# Interface edits in a minibinder against FlgN

The target is the flagellar biosynthesis protein FlgN from Aquaspirillaceae.

Target sequence: MSDRLQELNHLIEAERTGYLELISLLEQEQRQLISGTAHKLEAIAQKKAQALQELDSLGQQRGDHMRVLGIVSLAAWRKWLADKPLLAAWLGLEVLVEKAKLINEINGKLIAIHMEQVDASLEVLFTSDQSTFAYRRDGGARSAVTGGRRIGSA

Starting binder sequence: KPKKYPGKSSRETFKIAKTLFKRRNDDDDDDDDDDDDIISLIEDFMDDDDDEEYSEEEEELIGKKIKLIILFLLSQYL

Modelled complex:
Amino acid sequence: MSDRLQELNHLIEAERTGYLELISLLEQEQRQLISGTAHKLEAIAQKKAQALQELDSLGQQRGDHMRVLGIVSLAAWRKWLADKPLLAAWLGLEVLVEKAKLINEINGKLIAIHMEQVDASLEVLFTSDQSTFAYRRDGGARSAVTGGRRIGSA
Amino acid sequence: KPKKYPGKSSRETFKIAKTLFKRRNDDDDDDDDDDDDIISLIEDFMDDDDDEEYSEEEEELIGKKIKLIILFLLSQYL
């Protein structure tokens, strides 16, 4: 029991550290999305993926310990924690998880808006490029007929 | 010259995002059309077989879209 409590404490503390890093990345992501700059997004995506992968692994390890204890629901978990010093660490983790979810919800909406803007820009360029491409492929003589005509329409 | 396709880092990031996303799904034999379309689109660009020429403007936007899709998939984990 004492060794399992110590391991659960290490896992929960590692999860809290991971969520602090994720929150920092989510705040950086939000700043990039609001400012319209995209040059840091690849590095942020890489770091987010690594942070989430680590948090997923830690959560699975914690779940394995909980299953050995016969704890299969959140209610059973909170009841088991109620008289443990570990409860404070768990509640601290819950606060960080809530904060990450709130920032992430905003970022998800911003990502969707940016994707729509990129799609609209690509649609304009592809339509214009198809008209220009067909014009060049057929030779210059067809420039007068590109209005209202679609070549390579699919 | 900026590359049309994502670099090695983005491919690795996409693989992680795809794995995390599938683990969070309730039922992975649902053929969720929206998510599969997005994943297929990125896999096309990453498998590359680039038989179309894009302008520099188009390449920049395609690169941005791929980064945004990766961030979108990661955002679904939470």
């Amino acid at each position: 029991m004492s060794d399992r409590l110590q391991e659960l404490n290490h896992l929960i503390e590692a999860e809290r550290t991971g969520y602090l890093e994720l929150i920092s990345l989510l705040e950086q992501e939000q700043r990039q999305l609001i400012s319209g700059t995209a040059h840091k997004l690849e590095a942020i995506a890489q770091k987010k993926a690594q942070a989430l992968q680590e948090l997923d692994s830690l959560g699975q390890q914690r779940g394995d310990h909980m299953r050995v204890l016969g704890i299969v629901s959140l209610a059973a978990w909170r009841k088991w924690l109620a008289d443990k010093p570990l409860l404070a660490a768990w509640l601290g983790l819950e606060v960080l998880v809530e904060k990450a979810k709130l920032i992430n919800e905003i970022n998800g909406k911003l990502i969707a808006i940016h994707m729509e803007q990129v799609d609209a820009s690509l649609e304009v360029l592809f339509t214009s490029d198809q008209s220009t491409f067909a014009y060049r492929r057929d030779g210059g003589a067809r420039s007068a007929v590109t209005g209202g005509r679609r070549i390579g329409s699919a | 010259k900026p590359k049309k396709y994502p670099g090695k880092s983005s491919r690795e990031t996409f693989k992680i995002a795809k794995t995390l996303f599938k683990r969070r799904n309730d039922d992975d034999d649902d053929d969720d059309d929206d998510d599969d379309d997005i994943i297929s689109l990125i896999e096309d660009f990453m498998d590359d077989d680039d038989d179309e020429e894009y302008s520099e403007e188009e390449e920049e936007l395609i690169g941005k879209k791929i980064k945004l899709i990766i961030l979108f998939l990661l955002s679904q984990y939470l």

All structures and binding effects described here are computed rather than measured.

## I62→E + K64→L + Y77→F

Taken as a set, I62→E + K64→L + Y77→F appears binding-neutral in the prediction. Binder E62 still lies against target L122, while L64 keeps target V118 but loses A38. F77 retains the packing on target L52 and D56 but lacks the hydroxyl that bonded to D56, suggesting that this bond is dispensable. The starting design remains the template, the best design so far and the basis of the next mutant.

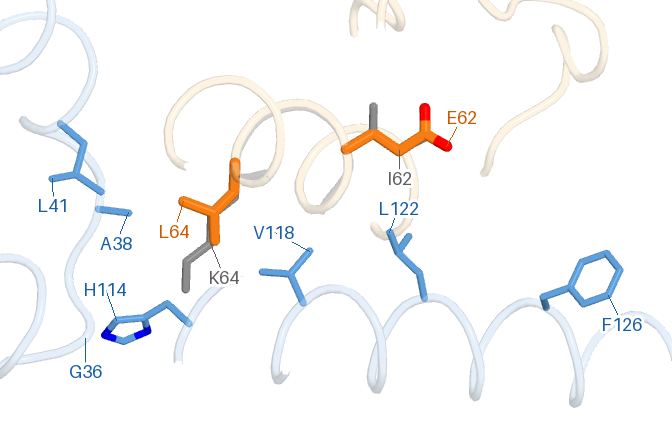
K64→L and I62→E near target A38, V118 and L122, with old side chains gray, new ones orange and target residues blue. The close-ups each come from a single predicted structure, whose polar contacts are dashed; a bond that most other predictions lack is treated as absent in the text.

## E58→N + F72→I + S75→A

Computed binding for E58→N + F72→I + S75→A is far weaker. In the template's third helix, E58 rests on target L125 and F126, F72 meets target M115, and S75 has a backbone hydrogen bond with target N104. The mutant cannot be placed reliably, so its contacts offer no explanation, and the edits are dropped.

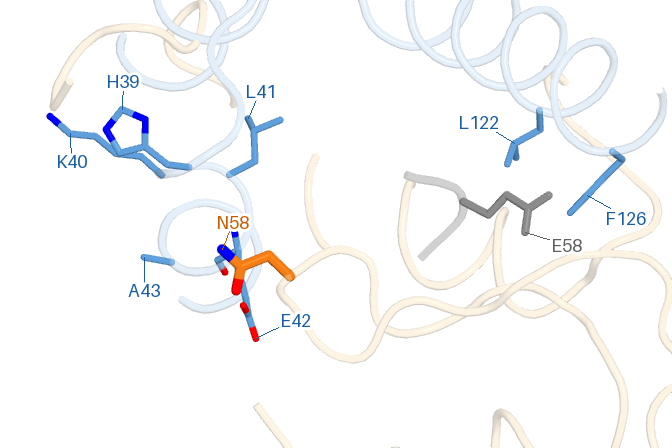
E58→N laid onto the template's pose, with target E42, L122 and F126.

## L78→W

Under L78→W, the interface is expected to become neither stronger nor weaker. The binder's terminal leucine touches target L22, L52 and N104. Tryptophan also reaches target A100 and K101 and hydrogen-bonds to Y19, while binder Y77 loses its bond to target D56. The site seems to admit a large ring without rewarding it, and the template keeps leucine.

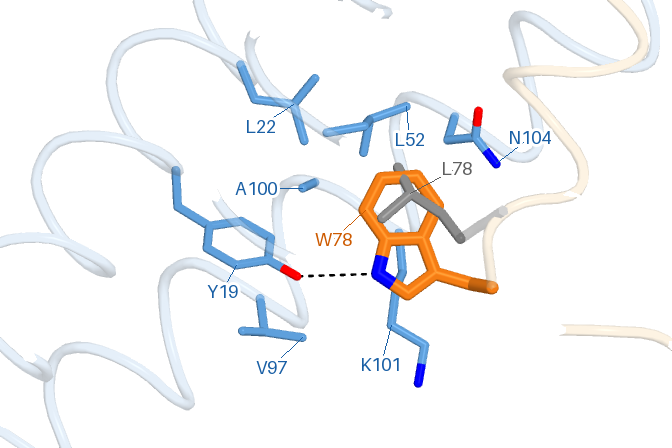
L78→W among target Y19, L22, L52, A100, K101 and N104.

## E58→R + K65→E + L78→A

The E58→R + K65→E + L78→A mutant is predicted to bind much less strongly and is discarded. No trustworthy pose emerges. Binder K65 forms a salt bridge with target D119 in the template, so glutamate there could be repelled, and alanine at 78 removes most of a packing side chain. Neither effect can be separated from the charge reversal at 58.

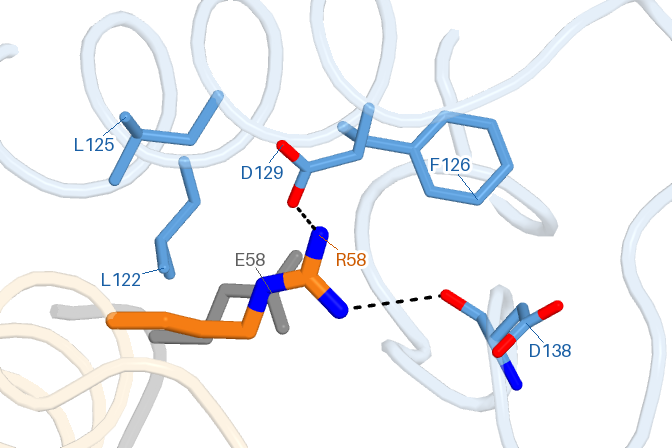
E58→R with target L125, F126 and D129.

## R23→K

Predicted affinity for the R23→K mutant stays about the same. Lysine, in the binder's first helix, preserves the salt bridge to target D56, so either positive side chain seems to serve. Binder S9 loses its hydrogen bond to target Q46 at no evident cost. The template is unchanged.

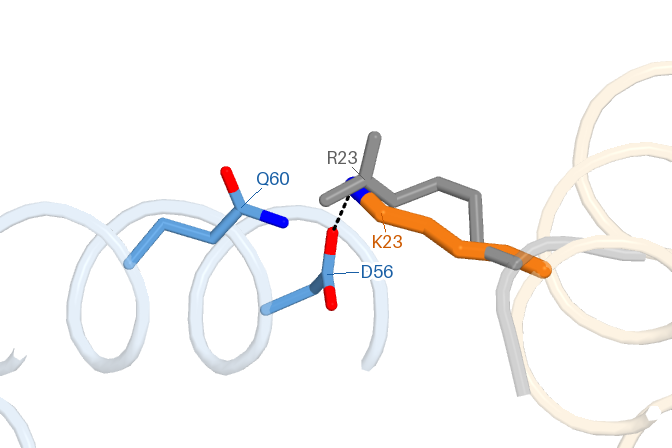
R23→K beside target D56 and Q60.

## L20→F + E58→D + L68→V

Taken together, L20→F + E58→D + L68→V appears to disfavor modelled binding strongly and is not kept. The binder shifts, with F20 still on target L52, Q53 and D56, but D58 loses target F126 and V68 loses target I111. Shorter side chains may loosen the third helix on this hydrophobic surface, although no edit is isolated.

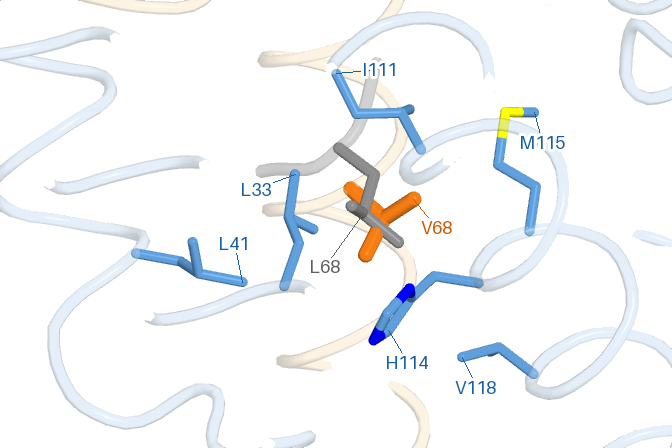
L68→V facing target I111, H114 and M115.

## R23→M + Y77→V + L78→K

For R23→M + Y77→V + L78→K, the computation gives weaker binding, and the template stands. Uncharged M23 gives up the salt bridge to target D56, V77 has no lasting contact, and K78 only grazes target Y19, L52 and N104. The lost ion pair and the thinner packing at the binder's C-terminus could both contribute.

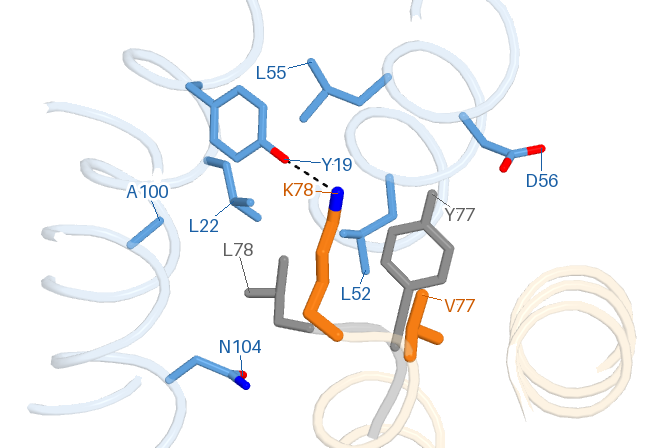
L78→K and Y77→V near target Y19, L52, D56 and N104.

## L61→F + F72→I + L74→Q

Under L61→F + F72→I + L74→Q, the modelled interface becomes far weaker. In the template, L61 sits on target V118, S121 and L122, and L74 on target A45, A49 and L52. The mutant docks differently: neither replacement holds a contact, and I72 meets target L33, L41 and I111 instead of M115. The leucines may help seat the helix, and the template retains them along with F72.

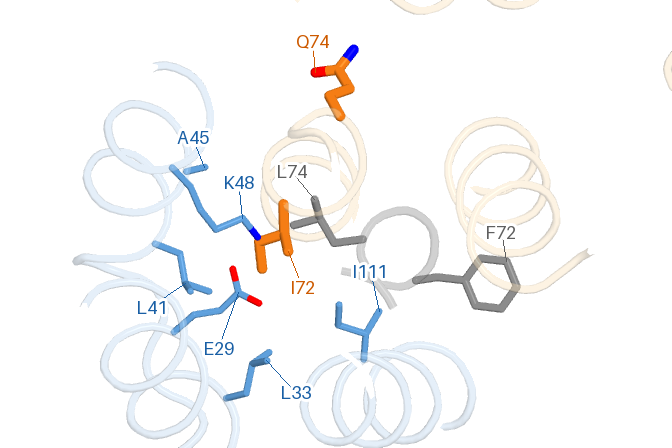
F72→I and L74→Q near target L33, L41 and I111, with the old binder laid onto the new pose.

## R23→V + E57→F + K65→R

The R23→V + E57→F + K65→R mutant is expected to bind much less strongly and is set aside. Valine cannot pair with target D56, phenylalanine replaces a glutamate lying on target L125, and arginine keeps the charge that suits target D119. Without a dependable pose, the cause remains unresolved.

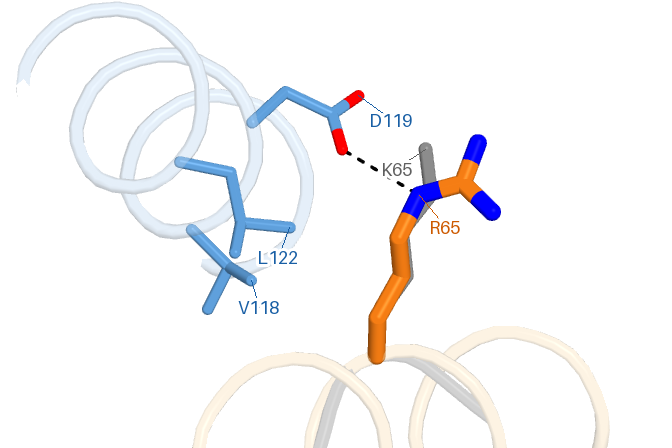
K65→R with target V118, D119 and L122.

## S10→N + I16→K + L20→F

Predicted affinity for the S10→N + I16→K + L20→F mutant goes down, so the template holds. Originally, S10 hydrogen-bonds to target E42, I16 lies on target A49 and Q53, and L20 covers target L52, Q53 and D56. None of the replacements maintains a contact, suggesting that the first helix's grip matters, though not which edit releases it.

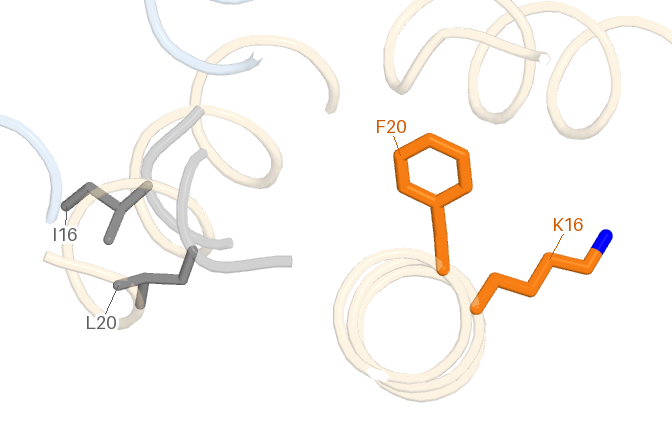
L20→F and I16→K, with the old binder laid onto the new pose and no target residue near enough to draw.

## G7→S + I16→W + F72→V

As a group, G7→S + I16→W + F72→V appears to disfavor predicted binding and is not carried forward. S7 gains a hydrogen bond to target E42, W16 stays on target A49 and Q53, and V72 merely brushes target I111 and M115. Reduced packing at 72 or added bulk at 16 may outweigh the new bond, even though binder K65 and I69 now reach M115.

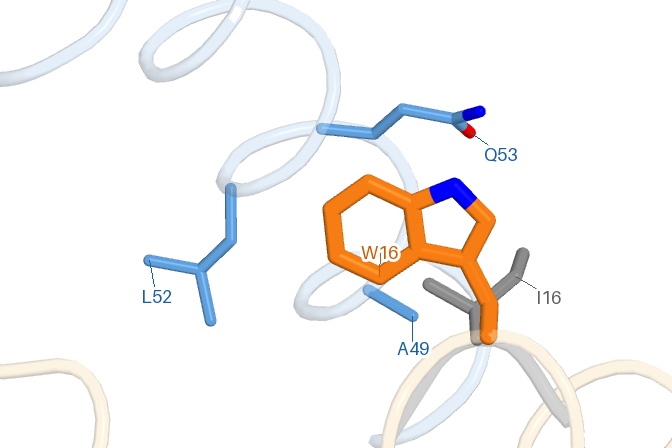
I16→W against target A49, L52 and Q53.

## K64→E

Computed binding for K64→E is essentially unaltered. Glutamate keeps the contact with target V118 and loses A38, while binder I62 and L78 slip off target L122 and L52, respectively. Tolerance of a reversed charge suggests that electrostatics matter little at 64. Lysine stays in the template.

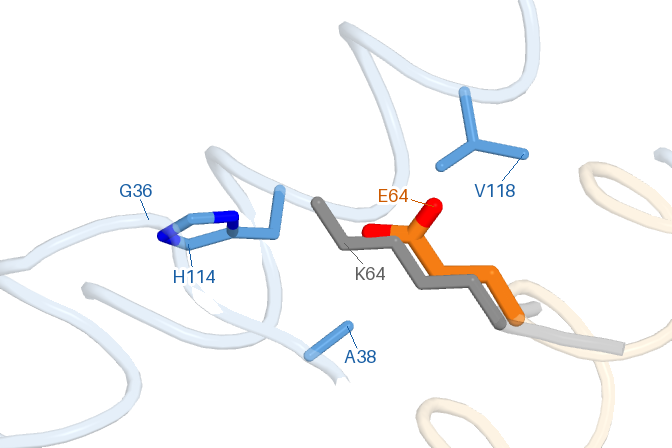
K64→E near target A38, H114 and V118.

## L78→Y

Under L78→Y, the interface is predicted to weaken, and leucine is retained. Tyrosine still meets target L22 and L52 but not N104, which both leucine and tryptophan reach. That loss may matter more than ring size. Contacts also change elsewhere, clouding the inference: binder L20 leaves target Q53, and binder F45, I62 and K65 engage target V145.

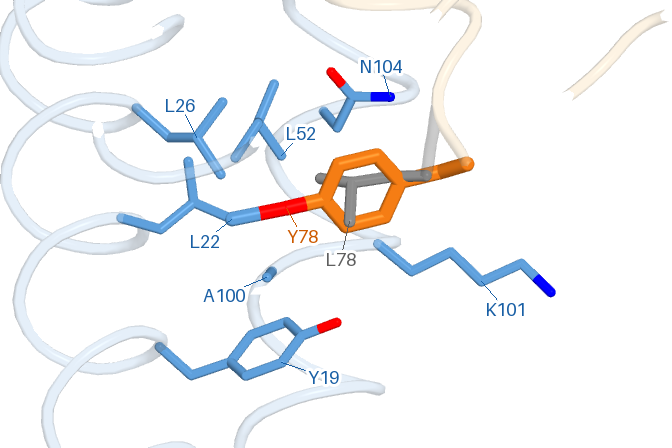
L78→Y among target Y19, L22, L52 and N104.

## S10→N + L20→N + E57→F

The S10→N + L20→N + E57→F mutant binds far less strongly in the prediction and is dropped. Polar asparagine seems a poor substitute for L20 against target L52, but no reliable pose is available to check this. The other edits, at positions facing target E42 and L125, each occur in an earlier unfavorable combination and may share responsibility.

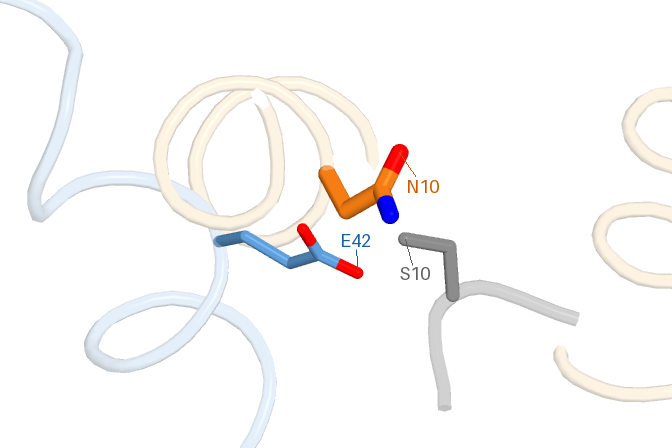
S10→N laid onto the template's pose beside target E42.

## S9→I

Predicted affinity for the S9→I mutant is about the same. Isoleucine cannot make serine's hydrogen bond to target Q46 and only skims target E42, again suggesting that the bond contributes little. The template keeps serine.

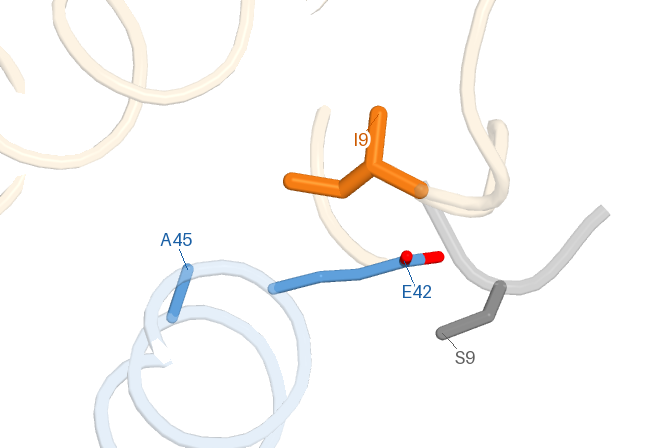
S9→I near target E42 and A45, with the old binder laid onto the new pose.

## S9→T + Y54→F + K64→I

In combination, S9→T + Y54→F + K64→I appears neutral for computed binding. T9 lies against target E42 and Q46, F54 preserves the loop's aromatic contact with target F126, and I64 keeps target A38 while losing V118. These positions seem permissive, and the template does not change.

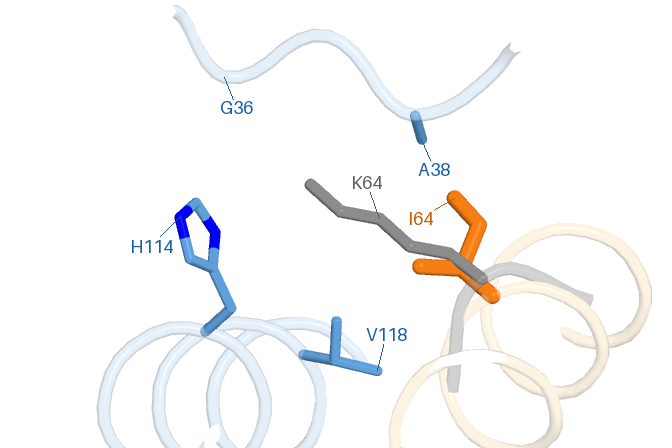
K64→I near target A38, H114 and V118.

## G7→T

Computed binding for G7→T is tighter. Glycine, in the loop before the binder's first helix, has no stable contact, whereas threonine hydrogen-bonds to target E42. Binder K67 also gains packing on target L41. A hydroxyl suits the carboxylate and may explain the gain; serine makes this bond too, but its accompanying edits could mask any benefit. This mutant becomes the template.

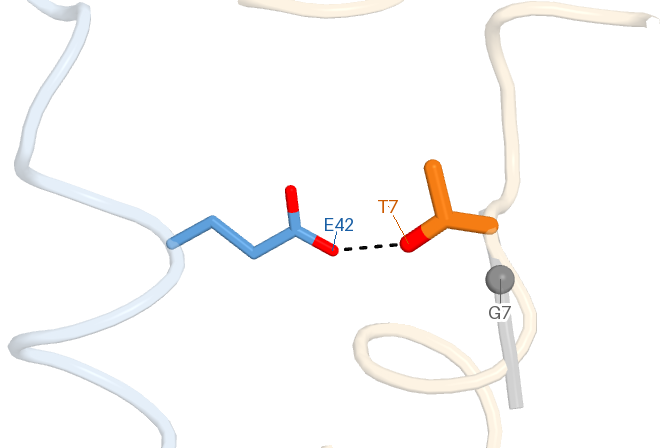
G7→T beside target E42.

## I69→L + S75→T + Y77→I

Under I69→L + S75→T + Y77→I, the modelled interface becomes stronger than that of the T7 template. L69 settles on target M115, which isoleucine only grazes. T75 keeps the backbone hydrogen bond with target N104 and adds packing on N104 and G108, while I77 loses target D56 and scarcely reaches L52.

Elsewhere, binder F72 gains target I111 and binder L78 gains target A100, although binder K67 leaves target L41. Closer packing along the third helix plausibly outweighs the losses, but no single edit can be credited. All three are carried forward.

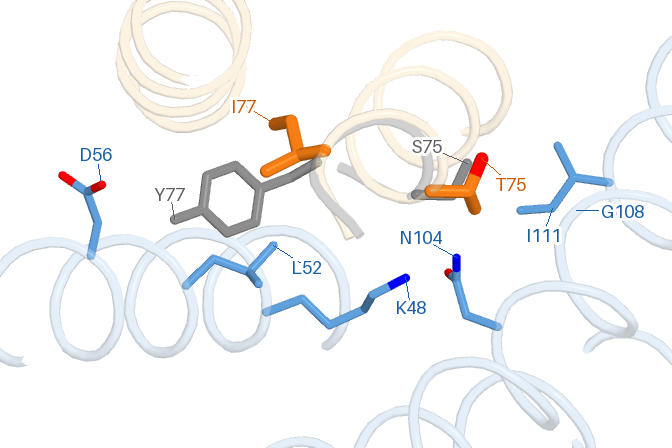
S75→T and Y77→I near target L52, D56, N104 and G108.

## The resulting design

The best design overall carries G7→T + I69→L + S75→T + Y77→I. It is predicted to bind better than the start, with a confidently modelled interface.

Final sequence: KPKKYPTKSSRETFKIAKTLFKRRNDDDDDDDDDDDDIISLIEDFMDDDDDEEYSEEEEELIGKKIKLLILFLLTQIL

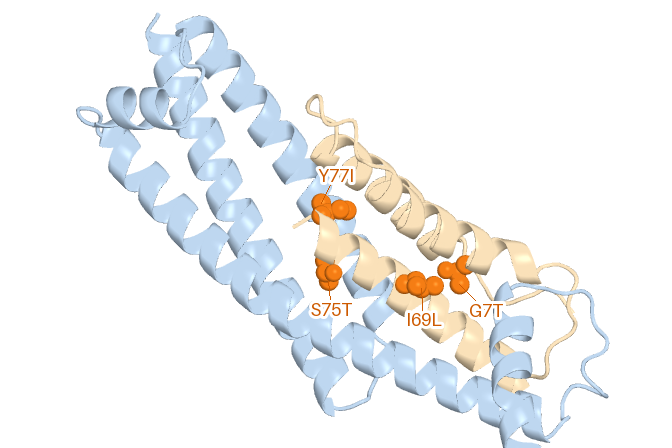
The final complex, with the target pale blue, the binder pale orange and side chains that differ from the start as orange spheres.

## What FlgN wants from a binder

The predictions favor a closely fitting hydrophobic face on the binder's third helix. Binder L61, L68, L69 and F72 cover the target from I111 to L122, while binder L71 and L74 cover target L41, A45 and A49. Threonine fits at 75 against target N104 and G108. At 78, leucine or tryptophan serves, whereas tyrosine is disfavored.

On the first helix, the favored designs keep aliphatic I16 and L20. Polar partners complete the interface: hydroxyls at binder 7 and 10 for target E42, a positive side chain at 23 for target D56, and lysine at 65 for target D119. Threonine at 7 is the only gain isolated by a single edit. Binder positions 9 and 64 tolerate varied chemistry, and 77 need not be aromatic.

The predictions argue against shrinking binder L68 or F72, putting polar side chains at 16, 20, 74 or 78, and removing the salt bridges. They also favor keeping binder E57 and E58 by target L125, since every mutant altering either fares far worse. These cautions come mostly from combined edits, so they apply more firmly to the combinations than to any one residue.